# A nanobody against a 4Fe-4S binding protein

The starting design was a 120-residue nanobody, modelled against a 4Fe-4S binding protein from Eubacteriales.

Target: MVKSKAPNLRRLFVTAVKKRRKAVVEESACVACGCCVKVCRPGAIEVVRGTTARVNPQRCVGCGLCARECPASVITLQEVAP

Starting binder: EVQLVESGGGLVQAGGSLRLSCAASGFISKYSPMTWYRQAPGKEREWVAAILGDGTTYYADSVKGRFTISRDNSKNTVYLQMNSLKPEDTAVYYCNVLNYDSHGRVRSYWGQGTQVTVSS

The two are predicted to dock like this:
């Protein structure tokens, strides 16, 4: 309802990004350092058996922080199909 | 990291029209909402119109039917077409964009504003 007040743009933005954008790890290049786990506020990333980071797409909100913090630059943000 | 520059303001007689532009430098997600606000002298800043990444638009009641917001994602630009202007529309108009910042948090970015003056 936008008749007398601004819409909740922050919530609409976060929801829109979460539906369409996910972090993806290049597992063959990941060195399992754990930096991404430490910064991921939704808890969407774990290091699997010390071999690679792996993203849970259901929990990922698409914010991009993990990609920015990855020292090996092996995390990208990819759009998911509609 | 995102900088916004408004343009298109000026002096116009009541009943006239102006088109405001706001160009963003830096990366803006295609999902980022873009918004116009305005602030008249001695008054608090008020929301005017918003456009979402999917093209959905919202307007304050005071401007519905007179103002049209649009965006061109290829140019990182939002527009406000203002028709049937009234002296009450006199204000500094500000552009706002929401985007994720370098810490993964949603942040508002503001332009410096463009003056619109509507004379009777």
């Amino acid at each position: 309802m936008v008749k007398s007040k601004a819409p909740n743009l922050r919530r609409l933005f976060v929801t829109a990004v979460k539906k369409r954008r996910k972090a993806v790890v290049e597992e063959s290049a990941c060195v399992a350092c754990g930096c991404c786990v430490k910064v991921c506020r939704p808890g969407a990333i774990e290091v699997v058996r010390g071999t690679t980071a792996r993203v849970n797409p259901q929990r990922c909100v698409g914010c991009g922080l993990c990609a920015r913090e990855c020292p090996a630059s092996v995390i990208t943000l990819q759009e998911v199909a509609p | 990291e995102v900088q916004l520059v408004e343009s298109g303001g000026g002096l116009v007689q009541a009943g006239g029209s102006l088109r405001l532009s706001c160009a963003a430098s830096g990366f803006i997600s295609k999902y980022s909402p873009m918004t116009w606000y305005r602030q008249a002298p001695g008054k608090e800043r008020e929301w005017v119109a918003a456009i979402l990444g999917d093209g959905t638009t919202y307007y304050a009641d005071s401007v519905k039917g007179r103002f049209t917001i649009s965006r061109d994602n290829s140019k990182n630009t939002v527009y406000l077409q203002m028709n049937s202007l009234k002296p009450e529309d006199t204000a500094v108009y500000y552009c706002n964009v929401l985007n994720y910042d370098s810490h993964g948090r949603v942040r508002s970015y503001w332009g410096q504003g463009t003056q619109v003056t509507v004379s009777s």

Numbering runs sequentially along each chain, without an antibody scheme. All structures and binding effects described here come from prediction, not experiment.

The binder lay along a helix near the target's N-terminus. Its Tyr31, Pro33, Thr35, Leu98, Tyr100 and Val106 covered the face formed by target Leu9, Arg10, Phe13 and Val17. On one side, framework Trp47 and CDR2 Tyr58 met the loop preceding that helix. Elsewhere, the CDR3 tip reached target Arg41 and Arg68, and CDR1 Lys30 formed a salt bridge with target Glu79.

## The CDR3 tip and the aromatic contacts

In comparison to the starting design, the binder carrying G104V+V106D showed a large loss of predicted affinity. Binder Gly104 had made a backbone hydrogen bond to target Arg41, and Val106 had rested against Arg10 and Phe13. The variant could not be placed reliably. A branched residue may strain the loop, and a carboxylate is a poor neighbour for a phenyl ring, but either could be responsible.

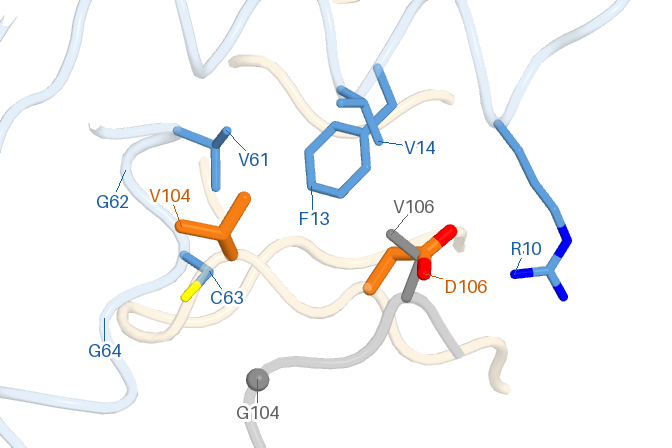
G104V+V106D laid onto the earlier pose near target Arg10, Phe13 and Cys63, with old side chains gray, new ones orange and target residues blue. These views use one predicted model apiece and draw its polar contacts as dashes; the description keeps to bonds found in a majority of the models.

Judged against the starting design, the Y31F+S102K variant's predicted hold was far looser, and its position uncertain. Phenylalanine lacks the hydroxyl with which binder Tyr31 probably hydrogen-bonded to target Glu79. Lysine put a positive charge where Ser102 had touched target Arg68. Both are plausible costs.

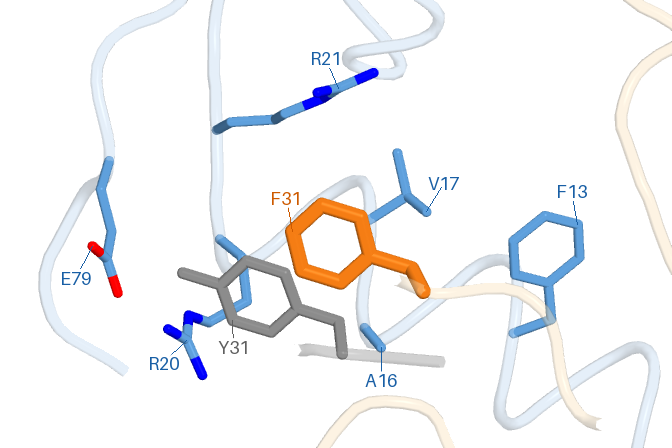
Y31F with target Phe13, Val17, Arg20 and Glu79.

The S32G+Y58H variant was predicted to be a weaker binder than the start. Binder Ser32 had only grazed target Phe13, while Tyr58 lay against Pro7. Glycine may have loosened CDR1, but with no dependable model of the complex, the cause stayed open.

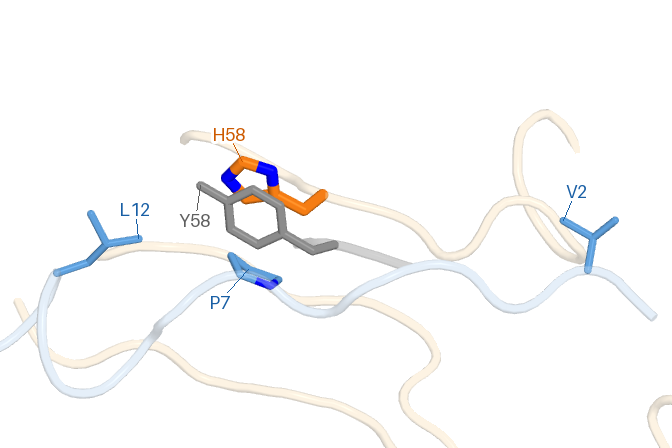
Y58H with target Val2, Pro7 and Leu12.

Following Y59N+Y100F, predicted binding was reduced, and the docking was again unresolved. Binder Tyr59 had no consistent target contact, whereas Tyr100 spanned target Phe13, Val17 and Cys63. Its hydroxyl may matter, or replacing Tyr59 may have unsettled the nanobody itself.

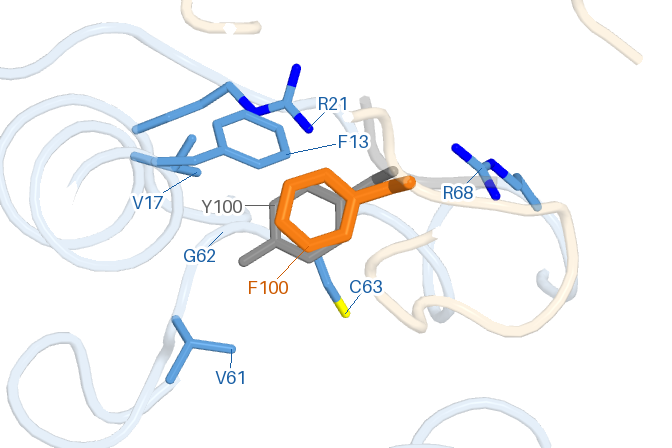
Y100F with target Phe13, Val17 and Cys63.

## CDR1 and CDR3 around Phe13

S29D+Y58V moved predicted binding up from the start, and became the best design so far. Binder Ser29 had just brushed target Phe13 and Arg21; aspartate settled against the ring and formed a salt bridge with the arginine. Nearby, binder Tyr31 drew closer to target Glu79. Val58 kept only faint contact with Pro7. The new charge pair is the likelier source of the gain, though the mutations were not separated.

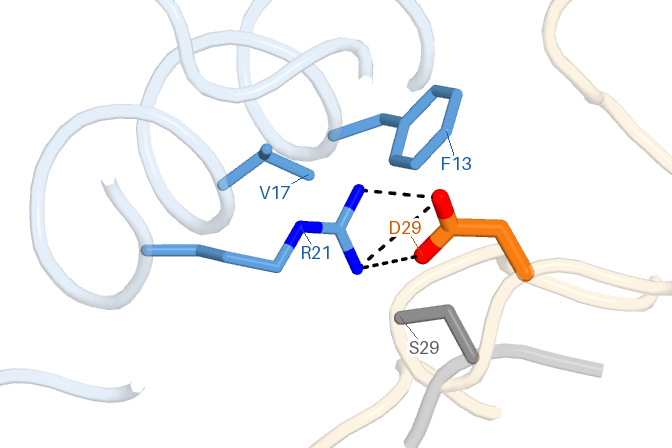
S29D with target Phe13, Val17 and Arg21.

In comparison to the best design so far, the binder carrying V106L showed a large loss of computed affinity. Leucine kept valine's contacts with target Arg10 and Phe13, including the backbone hydrogen bond to Arg10. However, binder Tyr100 lost target Val17, while Leu98 gained Phe13. The longer side chain may have displaced its neighbours, although these shifts hardly explain so large a drop.

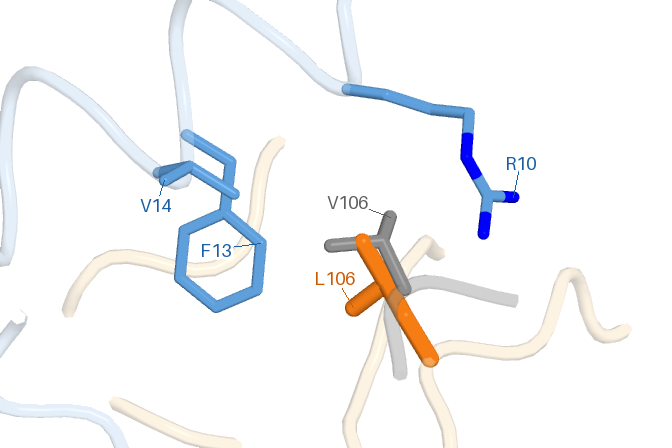
V106L with target Arg10, Phe13 and Val14.

The Y100M+G104P variant's modelled hold was far looser than that of the best design so far, and no trustworthy pose emerged. Methionine replaced the binder's ring over target Phe13, Val17 and Cys63 with a flexible chain. Proline would restrict the backbone where Gly104 now skimmed target Arg41, Cys63 and Leu65.

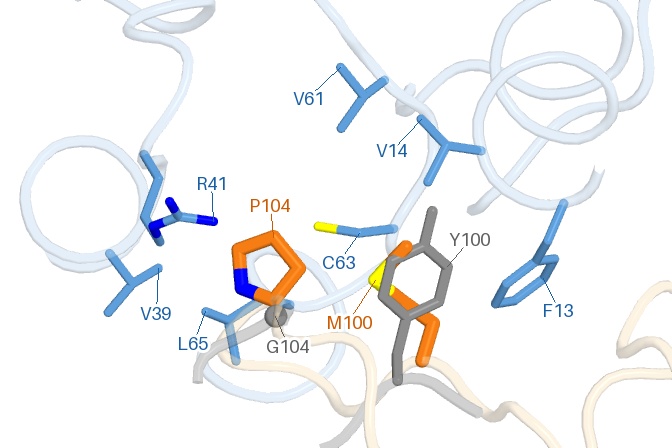
Y100M+G104P laid onto the earlier pose near target Phe13, Arg41, Cys63 and Leu65.

The K30S+Y100A variant was predicted to be much the weaker binder and could not be docked with confidence. It removed both the lysine paired with target Glu79 and the ring covering Phe13, Val17 and Cys63, so the loss cannot be assigned to one site.

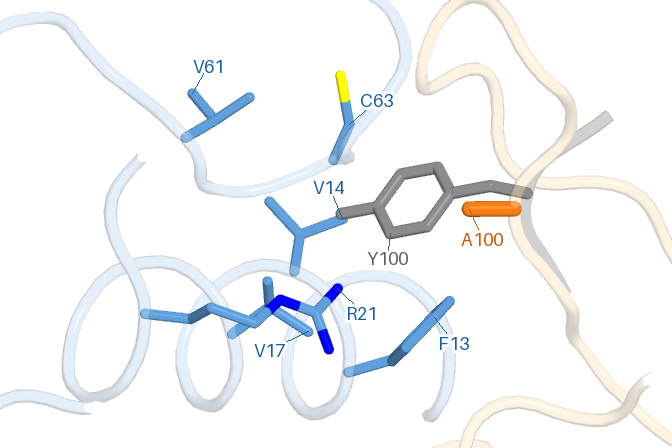
Y100A laid onto the earlier pose near target Phe13, Val17 and Cys63.

Following D29E+S102N, predicted binding was essentially unaltered. Binder Glu29 preserved the Phe13 contact and the Arg21 salt bridge, suggesting that either acid can serve. Asn102 met target Arg68 more fully than serine had. Small gains and losses elsewhere, including binder Tyr31 trading Phe13 and Glu79 packing for Ala16, may have cancelled. The Asp29 design was retained.

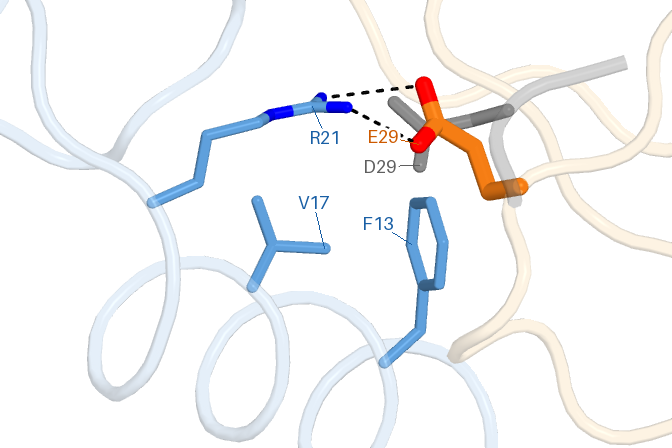
D29E with target Phe13, Val17 and Arg21.

L98I brought predicted binding up and was carried forward. In CDR3, isoleucine kept leucine's contacts with target Leu9 and Arg10 and added Phe13. Binder Tyr31 also gained Ala16, while Ala50 lost Leu9. Since the two side chains are isomers, the benefit probably came from a shape better matched to the helix.

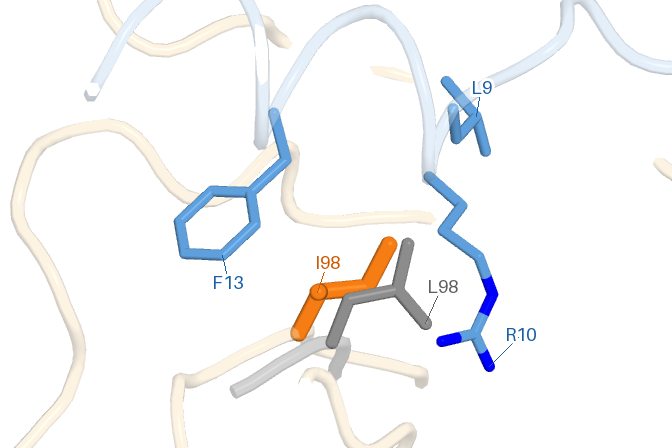
L98I with target Leu9, Arg10 and Phe13.

In comparison to this Ile98 design, the binder carrying D29Y+P33L showed a large loss of expected affinity, with no settled binding mode. Tyrosine could not supply the charge that had paired with target Arg21. Leucine replaced a compact, rigid proline seated against Leu9 and Phe13, possibly reshaping CDR1.

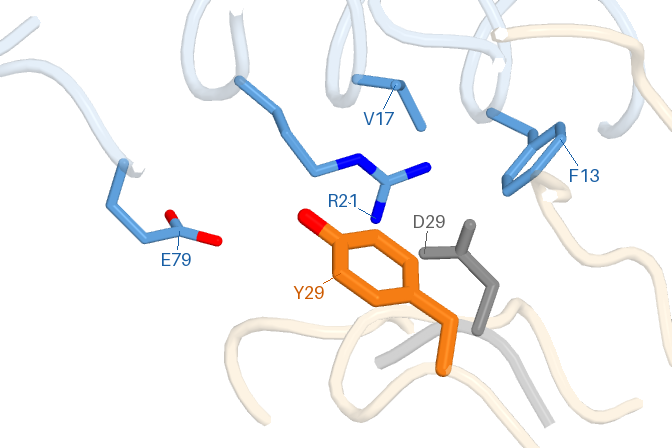
D29Y laid onto the earlier pose near target Phe13, Val17, Arg21 and Glu79.

Judged against the best design so far, the S32A variant's predicted hold was looser. Both side chains only grazed target Phe13, so the contacts offer no explanation. The serine hydroxyl may help organise CDR1, which would also fit the earlier glycine variant.

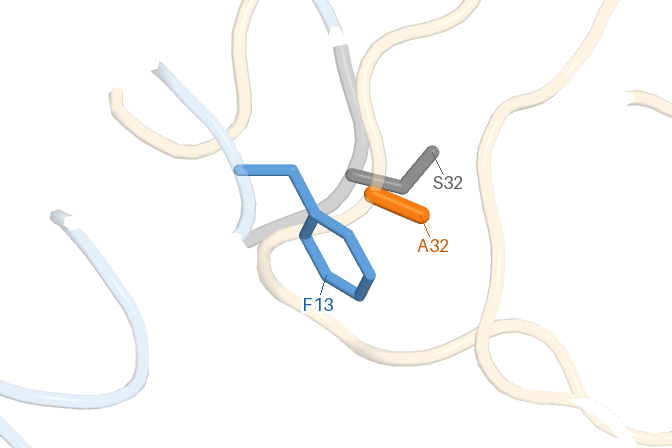
S32A with target Phe13.

## The arginine rim and the Leu9 patch

The L52A+H103F variant was predicted to be the weaker binder. Binder Leu52, by now only brushing target Leu9, lost steady contact as alanine. His103 had made a backbone hydrogen bond to target Arg41; phenylalanine lost it and merely skimmed Arg41, Leu65 and Arg68. A new backbone bond from binder Ser102 to Arg68 apparently did not compensate.

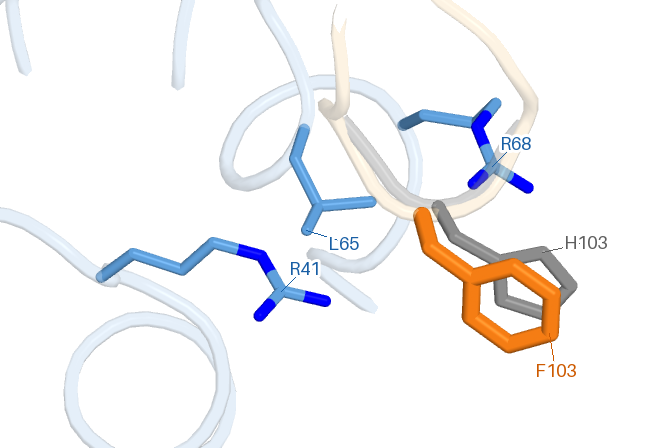
H103F with target Arg41, Leu65 and Arg68.

Following T35I, predicted binding was reduced. Binder residue 35 touched target Leu9 before and after, so the contacts do not account for it. The site may simply prefer threonine's smaller size or its hydroxyl.

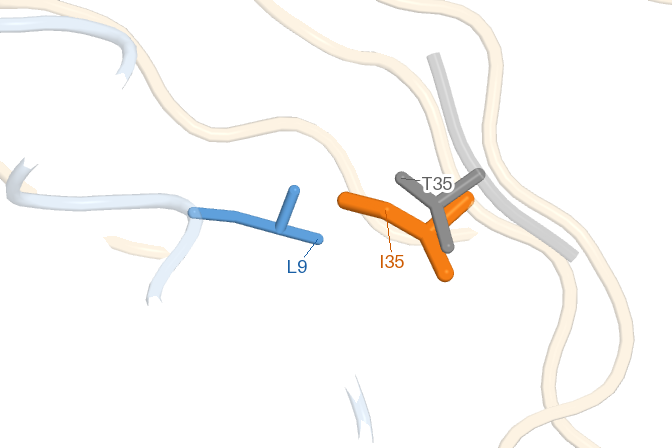
T35I with target Leu9.

I98F+S102H took predicted binding up and became the best design so far. Binder Phe98 covered the same target residues as isoleucine, Leu9, Arg10 and Phe13, presumably with a broader surface. His102 lay against target Arg68, which serine had only approached; a mostly neutral imidazole can stack with a guanidinium group. Binder Ser32 also closed in on Phe13, while Val106 lost its backbone bond to Arg10. Either mutation, or both, could have supplied the gain.

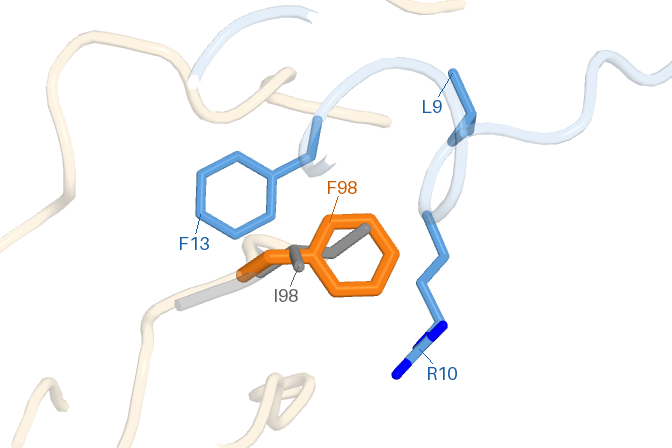
I98F with target Leu9, Arg10 and Phe13.

## The helix face from CDR3 to CDR1

In comparison to that design, the binder carrying F98P+Y100L showed a large loss of predicted affinity and had no credible pose. It gave up both CDR3 rings bordering target Phe13, and proline may also have distorted the base of the loop.

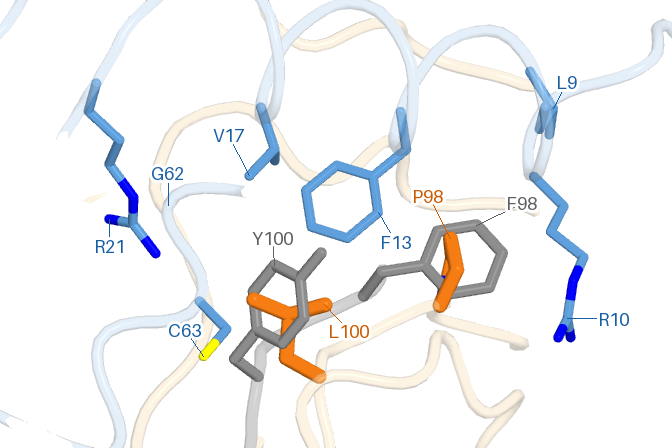
F98P+Y100L with target Leu9, Arg10, Phe13, Val17 and Cys63.

The Y100N variant's computed hold was far looser than that of the best design so far. Asparagine still reached target Cys63 but left Phe13 and Val17. Binder His102 also came away from Arg68, although Asp101 gained a backbone bond to it. This lone mutation suggests that a small polar group cannot replace the ring across this hydrophobic patch.

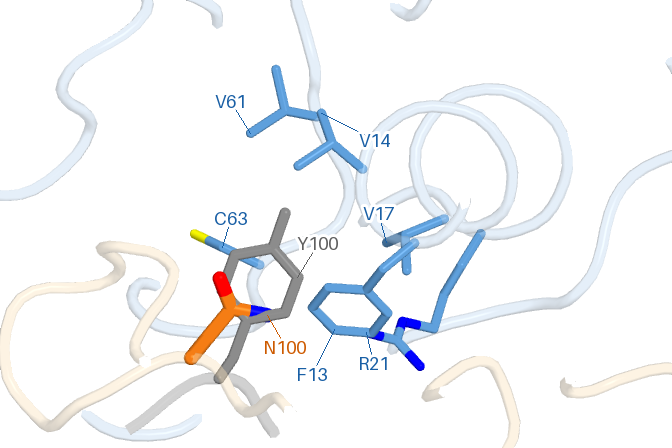
Y100N with target Phe13, Val17 and Cys63.

The D29G+P33L variant was predicted to be a far weaker binder. Gly29 lost target Phe13 and the Arg21 salt bridge. Leu33 still touched Leu9 and Phe13, but binder Tyr31 shifted from Phe13, Ala16 and Val17 toward Arg21. New contacts, including a salt bridge from binder Asp54 to target Arg20, apparently could not offset this rearrangement of CDR1.

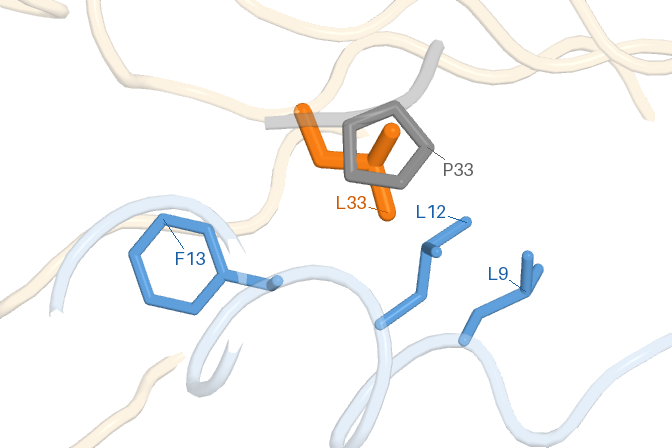
P33L with target Leu9, Leu12 and Phe13.

## What the target wants

The best design overall carried S29D+Y58V+L98F+S102H. It had a confidently modelled interface and was predicted to bind far better than the start.

Final binder: EVQLVESGGGLVQAGGSLRLSCAASGFIDKYSPMTWYRQAPGKEREWVAAILGDGTTVYADSVKGRFTISRDNSKNTVYLQMNSLKPEDTAVYYCNVFNYDHHGRVRSYWGQGTQVTVSS

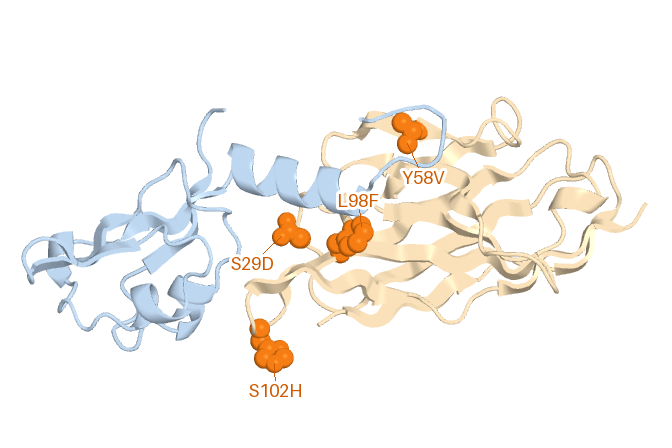
The final complex, with the target pale blue, the binder pale orange and side chains that differ from the start as orange spheres.

The predictions favor close-fitting coverage of the target helix around Leu9, Arg10, Phe13 and Val17. On the binder, that means tyrosine at 100, isoleucine or phenylalanine at 98, and valine at 106. CDR1 did best with Tyr31, Ser32, Pro33 and Thr35, although Tyr31 and Pro33 were only changed alongside other residues.

Around that core, they favor complementary polar groups: an acid at binder 29 for target Arg21, Lys30 for Glu79, and a His102-His103-Gly104 tip against Arg68 and Arg41. These preferences rest on paired mutations and are less certain. Binder position 58 did not need an aromatic ring.

The predictions argue against replacing binder Tyr100, removing the acid at 29, or putting lysine at 102, proline at 98, or valine or proline at 104. Nor did they reward hydrophobicity for its own sake: extra bulk at 35 or 106 kept the same target neighbours yet lowered predicted binding.